What do you set against a tryptophan? It is the largest of the side chains, flat, greasy and aromatic, yet its ring nitrogen can still form a hydrogen bond. One sits on a strand of our target, a SnoaL-like domain-containing protein from Alphaproteobacteria, and a small helical protein of 93 residues is to bind around it.

Target sequence: MPLVAAGGAQAMAPPALDMFCTLFYRQKQVRAAFERYVAADYIQHSNGMAQGREAAIKVLEPMFARPEFLINPVSTINQGALSIVILDVRVGTGIRAAVMDIFRWQDGLIREHWDLKQELTADQAATYFDRLRP

Starting binder sequence: MSERRKQHAYNILLWALKILGELVDDKEIKKEFKKAIKALKRLIANENRKTYREAYRALRRVLSAAERNPKKVSKSSRKILAIIIEMFEQAGS

The two are predicted to dock like this:
């Protein structure tokens, strides 16, 4: 960057979140994304997942590798150290879900994660994500 | 900091609040979620200091009810609710 404004930079989404979302969700590069952006000892609050970065990679990498598993970030928000990513998740033709991933950042790394999931009926899915777009 | 960014933030928080409310079986706690959802919808429809304060107060009441009833509102849901309120405060600054 050729110039940094002295304390006057616009409040913007952290570049790390955009890069993480691209690498992790869109490209499904689970290990690369986690090793770059997630703390080794991050705290996982999602039910059924073991603690720590390596345990998460071992669960998520085979899940994301399934060709019928599609996960698409549709909206993000950043407030201080917290990020929310809204995800459109599909598994084959049988499951459609809205997932909210919540991340706490510290020192450029994700230190904590929470999520919420809502499975969607076909009628819900028809307009659900449009109402959440910026 | 624009009004568009605040509206976007409020709509995401509204969605999160709806999901948390659907996870609660308790009739009285669900009423608090419904009140907070209504207050946040009013804020989204007409953003001003009064609608902001009403939404904030309603969110605080939901958190208080959830914290007093740990057997009826999961620890995960209570933590996410606290995060929602924190983000609400930041968006309204």
């Amino acid at each position: 960057m050729p110039l940094v404004a002295a304390g006057g930079a616009q409040a913007m989404a952290p570049p790390a979140l955009d890069m993480f979302c691209t690498l992790f969700y869109r490209q499904k590069q689970v290990r690369a994304a986690f090793e770059r952006y997630v703390a080794a000892d991050y705290i996982q609050h999602s039910n059924g997942m073991a603690q720590g970065r390596e345990a998460a990679i071992k669960v998520l990498e085979p899940m994301f590798a399934r060709p019928e598993f599609l996960i698409n970030p549709v909206s993000t928000i950043n407030q201080g150290a917290l990020s929310i990513v809204i995800l459109d998740v599909r598994v084959g033709t049988g499951i459609r879900a809205a997932v909210m991933d919540i991340f706490r950042w510290q020192d450029g790394l994700i230190r904590e994660h929470w999520d919420l999931k809502q499975e969607l009926t076909a009628d819900q899915a028809a307009t659900y994500f449009d109402r959440l777009r910026p | 900091m624009s009004e568009r960014r605040k509206q976007h933030a409020y709509n995401i928080l509204l969605w999160a609040l709806k999901i948390l409310g659907e996870l609660v079986d308790d009739k009285e706690i669900k009423k608090e979620f419904k009140k907070a959802i209504k207050a946040l919808k009013r804020l989204i429809a007409n953003e001003n200091r009064k609608t902001y304060r009403e939404a904030y107060r309603a969110l605080r009441r939901v958190l208080s009810a959830a914290e007093r009833n740990p057997k009826k509102v999961s620890k995960s849901s209570r933590k996410i609710l606290a995060i929602i309120i924190e983000m609400f405060e930041q968006a309204g600054s």

That tryptophan is the target's Trp114. Around it lie strands rich in greasy side chains, such as Ile86, Met100 and Leu116. His45 sits in a loop, and the chain ends in another, at Arg133 and Pro134.

Everything here is computed, not measured: a model generates each interface, and binding is predicted by scoring it. Whether any design really binds is unknown. Each step mutates the parent, the best design so far, and the parent changes only when a variant is predicted to beat it. The starting binder is the first parent, and the model offers no trustworthy pose for it.

## Step 1: positions 12, 15 and 83

Take Ile12→Val and Trp15→Gly in the binder's helix 1, with Ile83→Leu in helix 4. Does this variant retain less affinity for the target than the parent?

Result: No, it is predicted to retain about the same, and the parent stays. Two mutations are mild swaps between greasy side chains, while the third removes a whole aromatic ring. Without a reliable pose before or after, no contact can explain the tie.

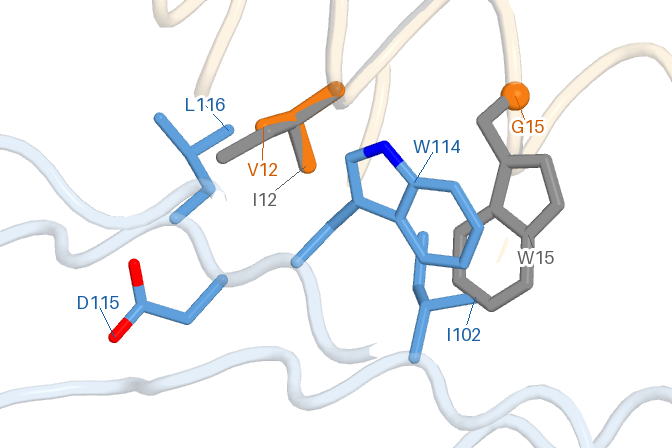
Close-up of Ile12→Val and Trp15→Gly, old side chains gray and new ones orange, near the target's Ile102, Trp114, Asp115 and Leu116 in blue. Here and below, any dashes link polar atoms that lie close in one sampled model; a bond that most other predictions lack is treated as absent in the text.

## Step 2: positions 76 and 91

Now two mutations in helix 4, Ser76→Glu and Ala91→Glu, each adding a negative charge. Do they improve complementarity at the interface with the target?

Result: No, predicted binding is essentially unchanged, and the parent stays. There is still no dependable pose, so we cannot say whether either charge meets the target at all.

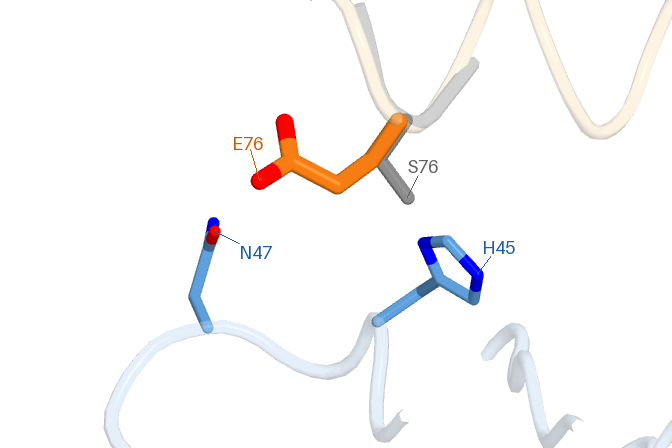
Close-up of Ser76→Glu near the target's His45 and Asn47.

## Step 3: positions 4, 8 and 12

Helix 1 takes three larger or greasier side chains: Arg4→Trp, His8→Leu and Ile12→Tyr. Could you tell me whether this variant loses or gains affinity relative to the parent?

Result: It is predicted to lose affinity, and the parent stays. A positive charge and a polar ring are gone, and a compact side chain has become a bulky one. Which of these matters is hidden, because the three came together and neither design has a pose to trust.

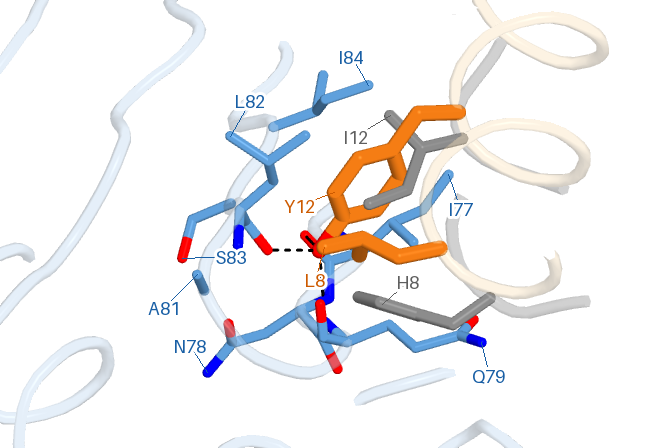
Close-up of Ile12→Tyr and His8→Leu, with the old binder laid onto the new pose, near the target's Ile77, Gln79, Leu82 and Ile84.

## Step 4: position 19

One mutation alone, Ile19→Ala, trims a side chain in helix 1. Does the variant retain less affinity than the parent?

Result: No, it is predicted to hold more, and it becomes the new parent. The model now gives a usable pose, in which Ala19 lightly meets the target's Leu116 and Gln118. A smaller side chain may let the helix sit closer here, though with no earlier pose to compare, that is only an inference.

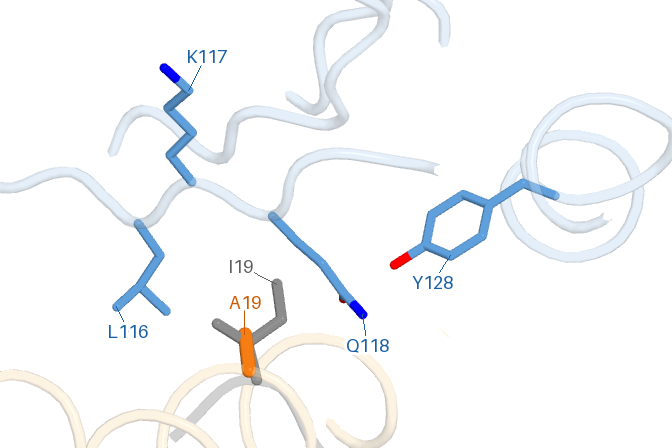
Close-up of Ile19→Ala near the target's Leu116, Lys117, Gln118 and Tyr128.

## Step 5: position 1

At the binder's very first residue, in a loop, we try Met1→Asn. Does it improve complementarity at the interface?

Result: No, predicted binding is about the same, and the parent stays. Met1 only grazes the target's Gln79, and Asn1 makes no steady contact. Little was there to lose, which probably explains the tie.

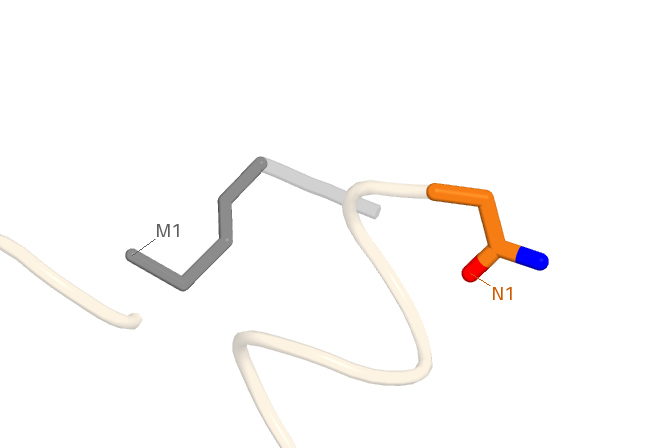
Close-up of Met1→Asn, with the old binder laid onto the new pose; no target residue is close enough to be drawn.

## Step 6: positions 11 and 90

Two polar side chains shrink: Asn11→Ala in helix 1 and Gln90→Thr in helix 4. Does the variant lose or gain affinity relative to the parent?

Result: It is predicted to gain a great deal, and it becomes the new parent. Yet the local contacts look the same. Residue 11 still lightly meets the target's Arg131 and Leu132, and residue 90 still rests against Gln79. The contacts do not explain the size of the gain, and the pair cannot be separated.

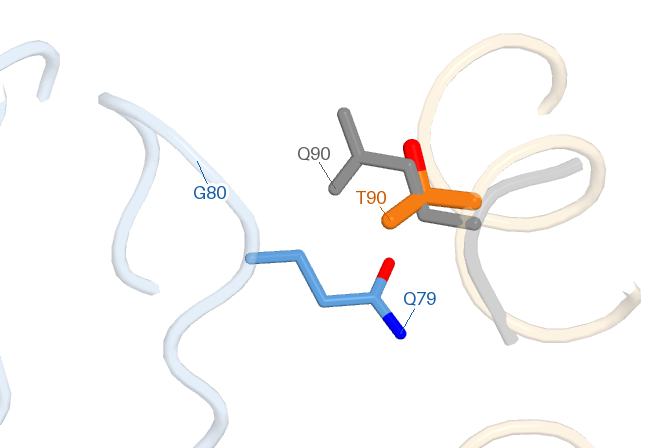
Close-up of Gln90→Thr near the target's Gln79 and Gly80.

## Step 7: positions 4, 19 and 24

Arg4→Glu reverses a charge in helix 1, Ala19→Ile restores the starting residue there, and Val24→Ile enlarges a loop side chain. Does this variant retain less affinity than the parent?

Result: Yes, far less by prediction, and the parent stays. Arg4 had hydrogen-bonded to the backbone of the target's Pro134, and Glu4 makes no steady contact. Residue 19 moves from Leu116 to Gln118. His8 loses its hydrogen bond to the backbone of Leu132, and Trp15 its packing on Leu116. Residue 24 touches nothing in either design. The regained bulk at 19 may disturb the helix, but the mutations share the blame.

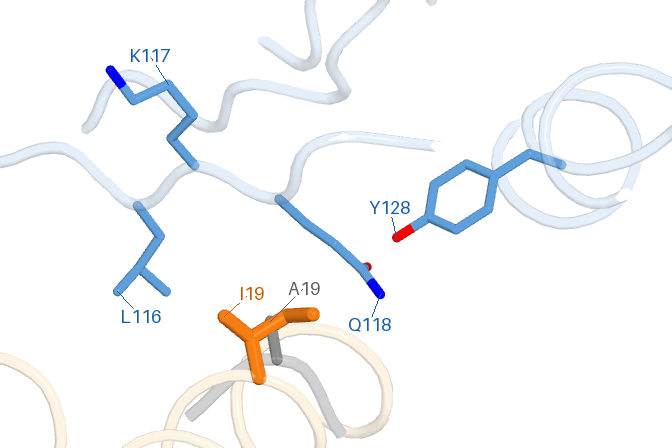
Close-up of Ala19→Ile near the target's Leu116, Lys117, Gln118 and Tyr128.

## Step 8: positions 76 and 91

Back to helix 4, with Ser76→Tyr and Ala91→Lys. Do these longer side chains improve complementarity?

Result: No, predicted binding is about unchanged, and the parent stays. That may surprise you, since Tyr76 now lies against the target's His45, Ser46 and Trp114 and hydrogen-bonds to Ser46 and Asp115. Lys91 hydrogen-bonds to Gln79. Perhaps polar contacts gained by long, flexible side chains cost nearly as much as they return.

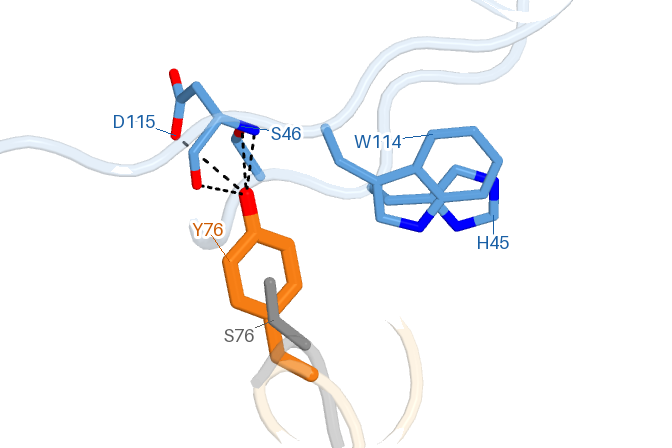
Close-up of Ser76→Tyr near the target's His45, Ser46, Trp114 and Asp115.

## Step 9: position 22

A single mutation near the end of helix 1, Glu22→Leu, replaces a charge with a greasy side chain. Does it lose or gain affinity relative to the parent?

Result: It is predicted to lose a great deal, and the parent stays. Residue 22 only brushes the target's Gln118 either way. The visible losses are elsewhere: Arg4 no longer bonds to the backbone of Pro134, and Trp15 leaves Leu116. A greasy side chain gains little beside a polar glutamine, which may be part of the reason.

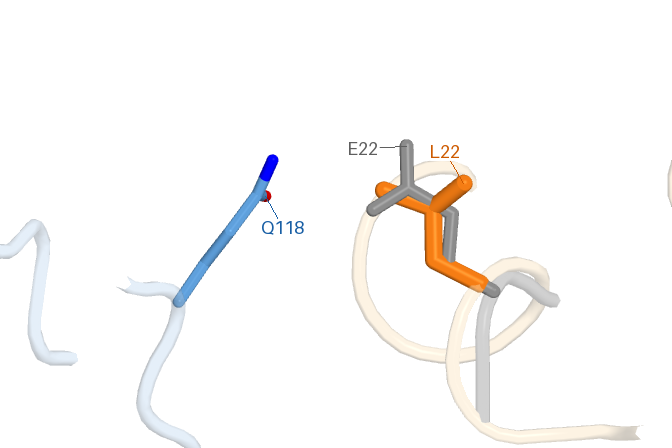
Close-up of Glu22→Leu near the target's Gln118.

## Step 10: positions 12 and 79

Two threonines arrive, Ile12→Thr in helix 1 and Lys79→Thr in helix 4. Does the variant retain less affinity than the parent?

Result: Yes, far less by prediction, and the parent stays. In the parent, Ile12 nestles against the target's Ile77 and Ile86, while Lys79 lies along Trp114. The variant has no reliable pose. Threonine is more polar than isoleucine and likely suits that greasy pocket less, but the two mutations are not separated.

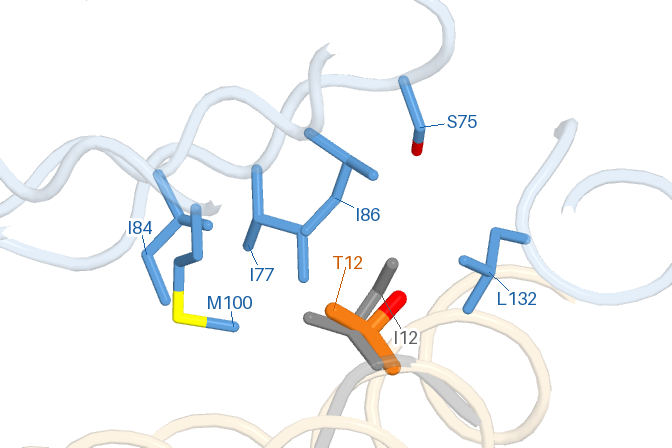
Close-up of Ile12→Thr, with the variant laid onto the earlier design's pose, near the target's Ile77, Ile84, Ile86 and Met100.

## Step 11: positions 8 and 15

In helix 1, His8→Leu removes a polar ring while Trp15→His brings one in. Do they improve complementarity?

Result: No, predicted binding worsens, and the parent stays. His8 had hydrogen-bonded to Ser75 and to the backbone of Leu132; Leu8 keeps only packing. Trp15 had covered Ile86, Ala98, Val99, Met100 and Leu116. His15 keeps Met100 and Tyr128, including the hydrogen bond to Tyr128, but loses the rest. A smaller, more polar ring probably covers greasy strands less well.

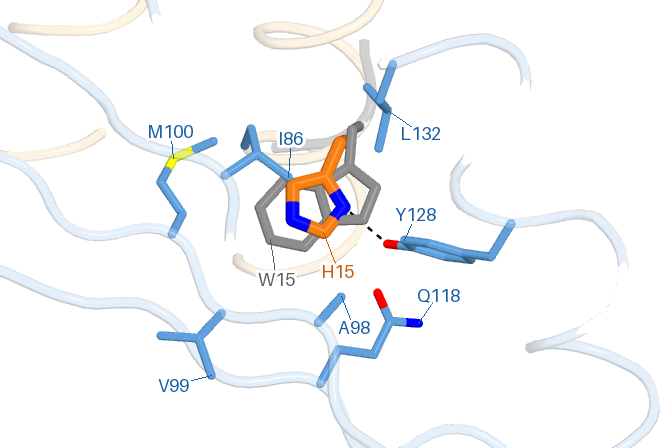
Close-up of Trp15→His near the target's Ile86, Val99, Met100 and Tyr128.

## Step 12: positions 15, 16 and 22

Three more in helix 1: Trp15→Ser, Ala16→Trp and Glu22→Tyr. Does the variant lose or gain affinity relative to the parent?

Result: It is predicted to lose a great deal, and the parent stays. The aromatic ring moves one residue along, from 15 to 16, where Ala16 had rested snugly on the target's Met100. No dependable pose survives. Serine is too small and polar to replace Trp15's broad packing, a likely cause among three.

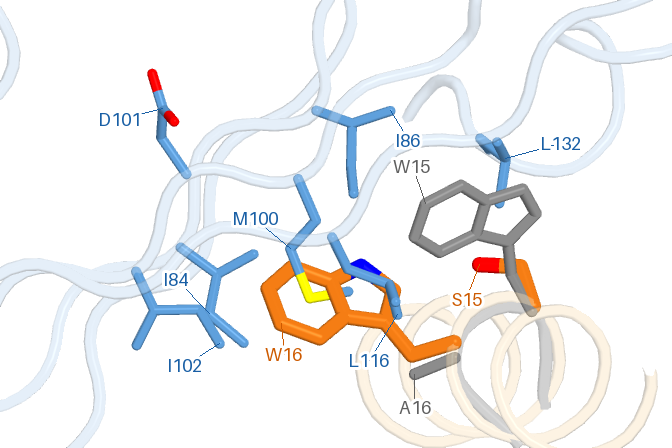
Close-up of Trp15→Ser and Ala16→Trp, with the variant laid onto the earlier design's pose, near the target's Ile86, Met100, Ile102 and Leu116.

## Step 13: positions 12 and 16

Ile12→Thr returns, now beside Ala16→Ile, also in helix 1. Does this variant retain less affinity than the parent?

Result: Yes, far less by prediction, and the parent stays. The parent's Ile12 contacts with Ile77 and Ile86, and Ala16's with Met100, have no trustworthy counterpart in the variant. Extra bulk at 16 may crowd Met100, but Thr12 could equally be responsible.

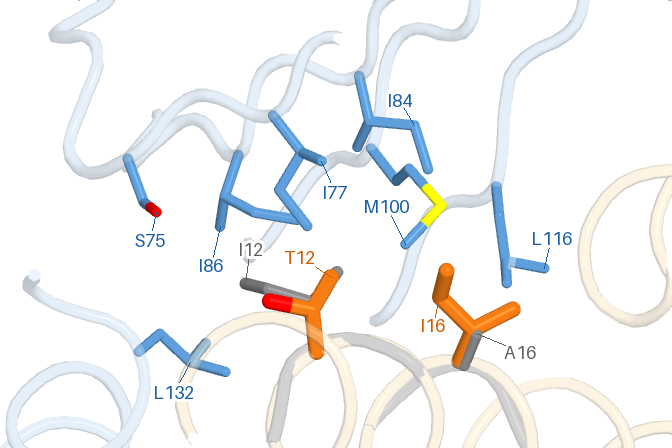
Close-up of Ile12→Thr and Ala16→Ile, with the variant laid onto the earlier design's pose, near the target's Ile77, Ile86, Met100 and Leu116.

## Step 14: positions 8, 11 and 80

His8→Phe and Ala11→Leu make helix 1 greasier, while Ile80→Gln makes helix 4 more polar. Do they improve complementarity?

Result: No, predicted binding worsens greatly, and the parent stays. Ile80 had sat against the target's Ile102, Trp114 and Leu116, a greasy setting where glutamine's polar end is likely unwelcome. Phe8 cannot make histidine's hydrogen bonds. The pose is lost, and the three effects stay tangled.

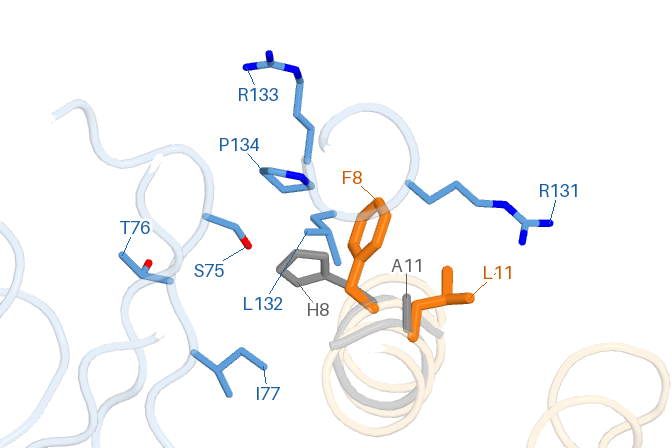
Close-up of His8→Phe and Ala11→Leu, with the variant laid onto the earlier design's pose, near the target's Ser75, Arg131, Leu132 and Pro134.

## Step 15: position 4

Alone this time, Arg4→Tyr, near the start of helix 1. Does it lose or gain affinity relative to the parent?

Result: It is predicted to lose a great deal, and the parent stays. Yet Tyr4 keeps the hydrogen bond to the backbone of Pro134 and even lies against that proline. The losses are at a distance: His8's bond to the backbone of Leu132 and Trp15's packing on Leu116. The local contacts do not explain the drop.

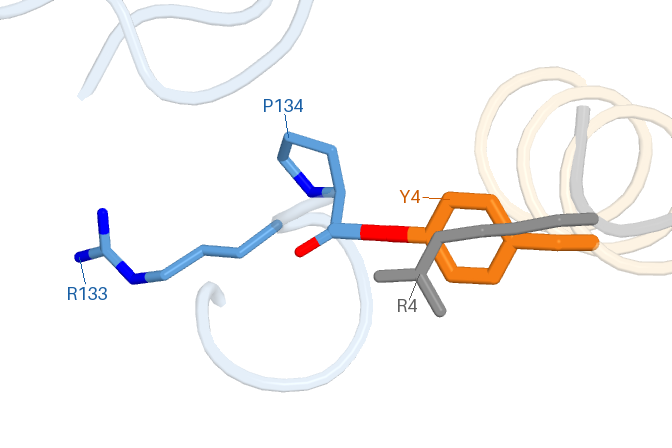
Close-up of Arg4→Tyr near the target's Arg133 and Pro134.

## Step 16: positions 4 and 20

Arg4→Val and Leu20→Glu, both in helix 1, remove one charge and add another. Does the variant retain less affinity than the parent?

Result: Yes, far less by prediction, and the parent stays. Val4 makes no steady contact, so the bond to Pro134's backbone is gone. Glu20 still leans on the target's Leu116, but a charge beside a greasy leucine is probably a poor match. New packing on Ile84 and Leu82 does not make up for it.

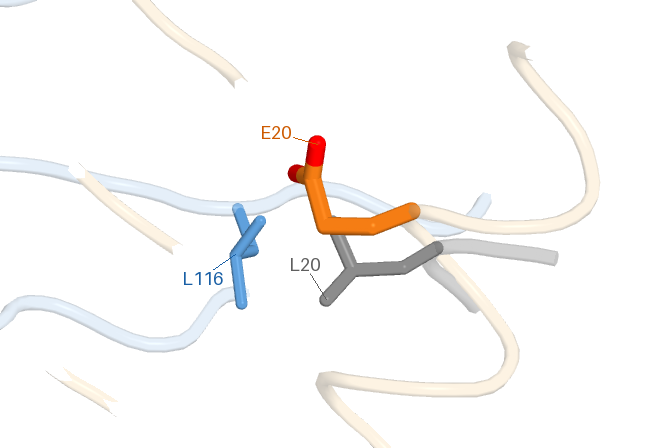
Close-up of Leu20→Glu near the target's Leu116.

## Step 17: position 20

The same position again, with a gentler mutation: Leu20→Met. Does it improve complementarity?

Result: No, predicted binding is about unchanged, and the parent stays. Met20 rests on Leu116 just as Leu20 did. Both are greasy and similar in size, which likely explains the tie.

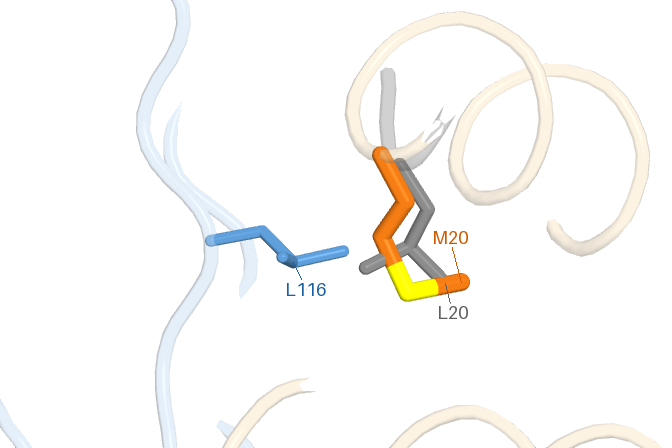
Close-up of Leu20→Met near the target's Leu116.

## Step 18: positions 22 and 56

Glu22→Ser shortens a side chain in helix 1, and Tyr56→Arg changes helix 3. Does the variant lose or gain affinity relative to the parent?

Result: It is predicted to gain affinity, and it becomes the new parent. Ser22 gives up the faint touch on Gln118, and residue 56 meets the target in neither design. The contacts therefore do not explain the gain, nor say which mutation brings it.

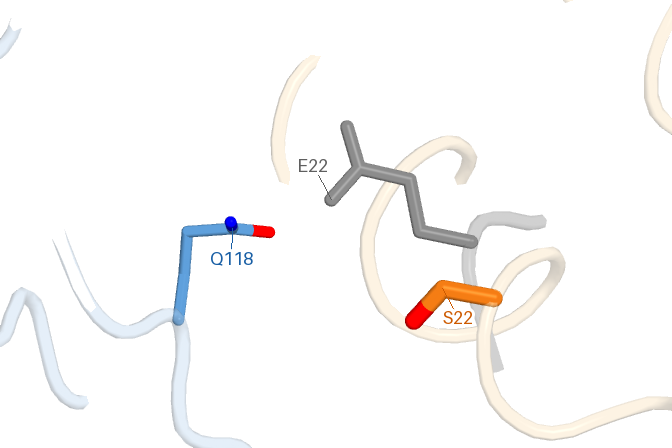
Close-up of Glu22→Ser near the target's Gln118.

## Step 19: positions 15, 79 and 87

Trp15→Phe in helix 1 joins Lys79→Glu and Met87→Leu in helix 4. Does this variant retain less affinity than the parent?

Result: No, it is predicted to hold more, and it becomes the new parent. Phe15 keeps Ile86, Ala98, Val99 and Met100 but gives up Tyr128 and Gln118. Glu79 still lies on Trp114 and now hydrogen-bonds to both Trp114 and His45. Leu87 touches the target less than Met87 did. The new hydrogen bonds may well help, though the three mutations are not separated.

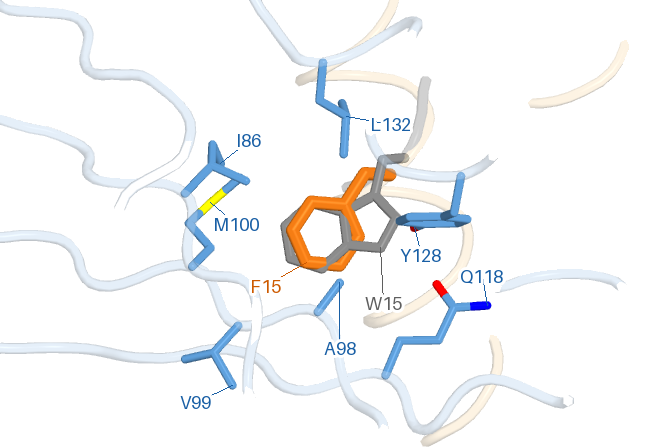
Close-up of Trp15→Phe near the target's Ile86, Val99, Met100 and Tyr128.

## The design we end with

This last variant is the overall best, predicted to bind far better than the starting design. It carries Asn11→Ala, Trp15→Phe, Ile19→Ala, Glu22→Ser, Tyr56→Arg, Lys79→Glu, Met87→Leu and Gln90→Thr.

Final binder sequence: MSERRKQHAYAILLFALKALGSLVDDKEIKKEFKKAIKALKRLIANENRKTYREARRALRRVLSAAERNPKKVSKSSREILAIIIELFETAGS

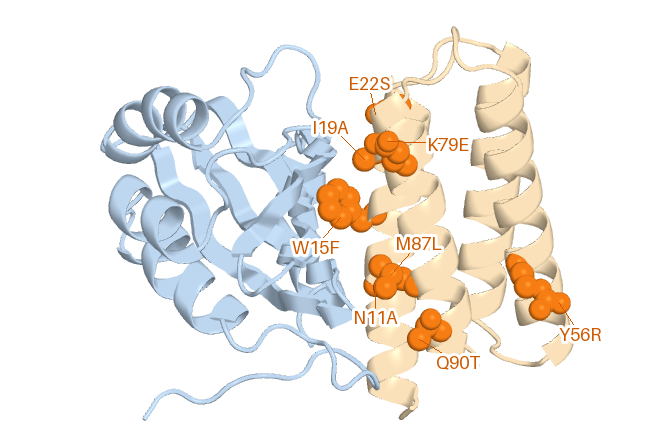
The whole final complex, target pale blue and binder pale orange, with the side chains that differ from the start as orange spheres.

## What this target wants from a binder

The predictions favor a greasy stripe along helix 1. Position 12 holds isoleucine against Ile77 and Ile86, and both variants with threonine there fall far behind, always with a partner mutation. Position 15 favors a large greasy aromatic: tryptophan serves, and phenylalanine sits in the best design. Position 20 accepts leucine or methionine on Leu116, while glutamate appears in a losing pair.

Between these, keep it small. Alanine at 19 is the clearest case, since it wins on its own. Alanine at 16, on Met100, is also favored, though larger side chains there were tried only in company.

At the chain end, keep Arg4 and His8, which reach the backbones of Pro134 and Leu132. Tyrosine at 4 fails alone; the replacements at 8 were never isolated.

On helix 4, the predictions favor greasy Ile80 against Ile102, Trp114 and Leu116, and Glu79 beside it, bonding to His45 and Trp114.

What should you avoid? Leucine at 22 is costly by itself. Be wary, too, of counting contacts: new ones at 76 and 91 bring no predicted gain, while some of the gains come with no new contact to explain them.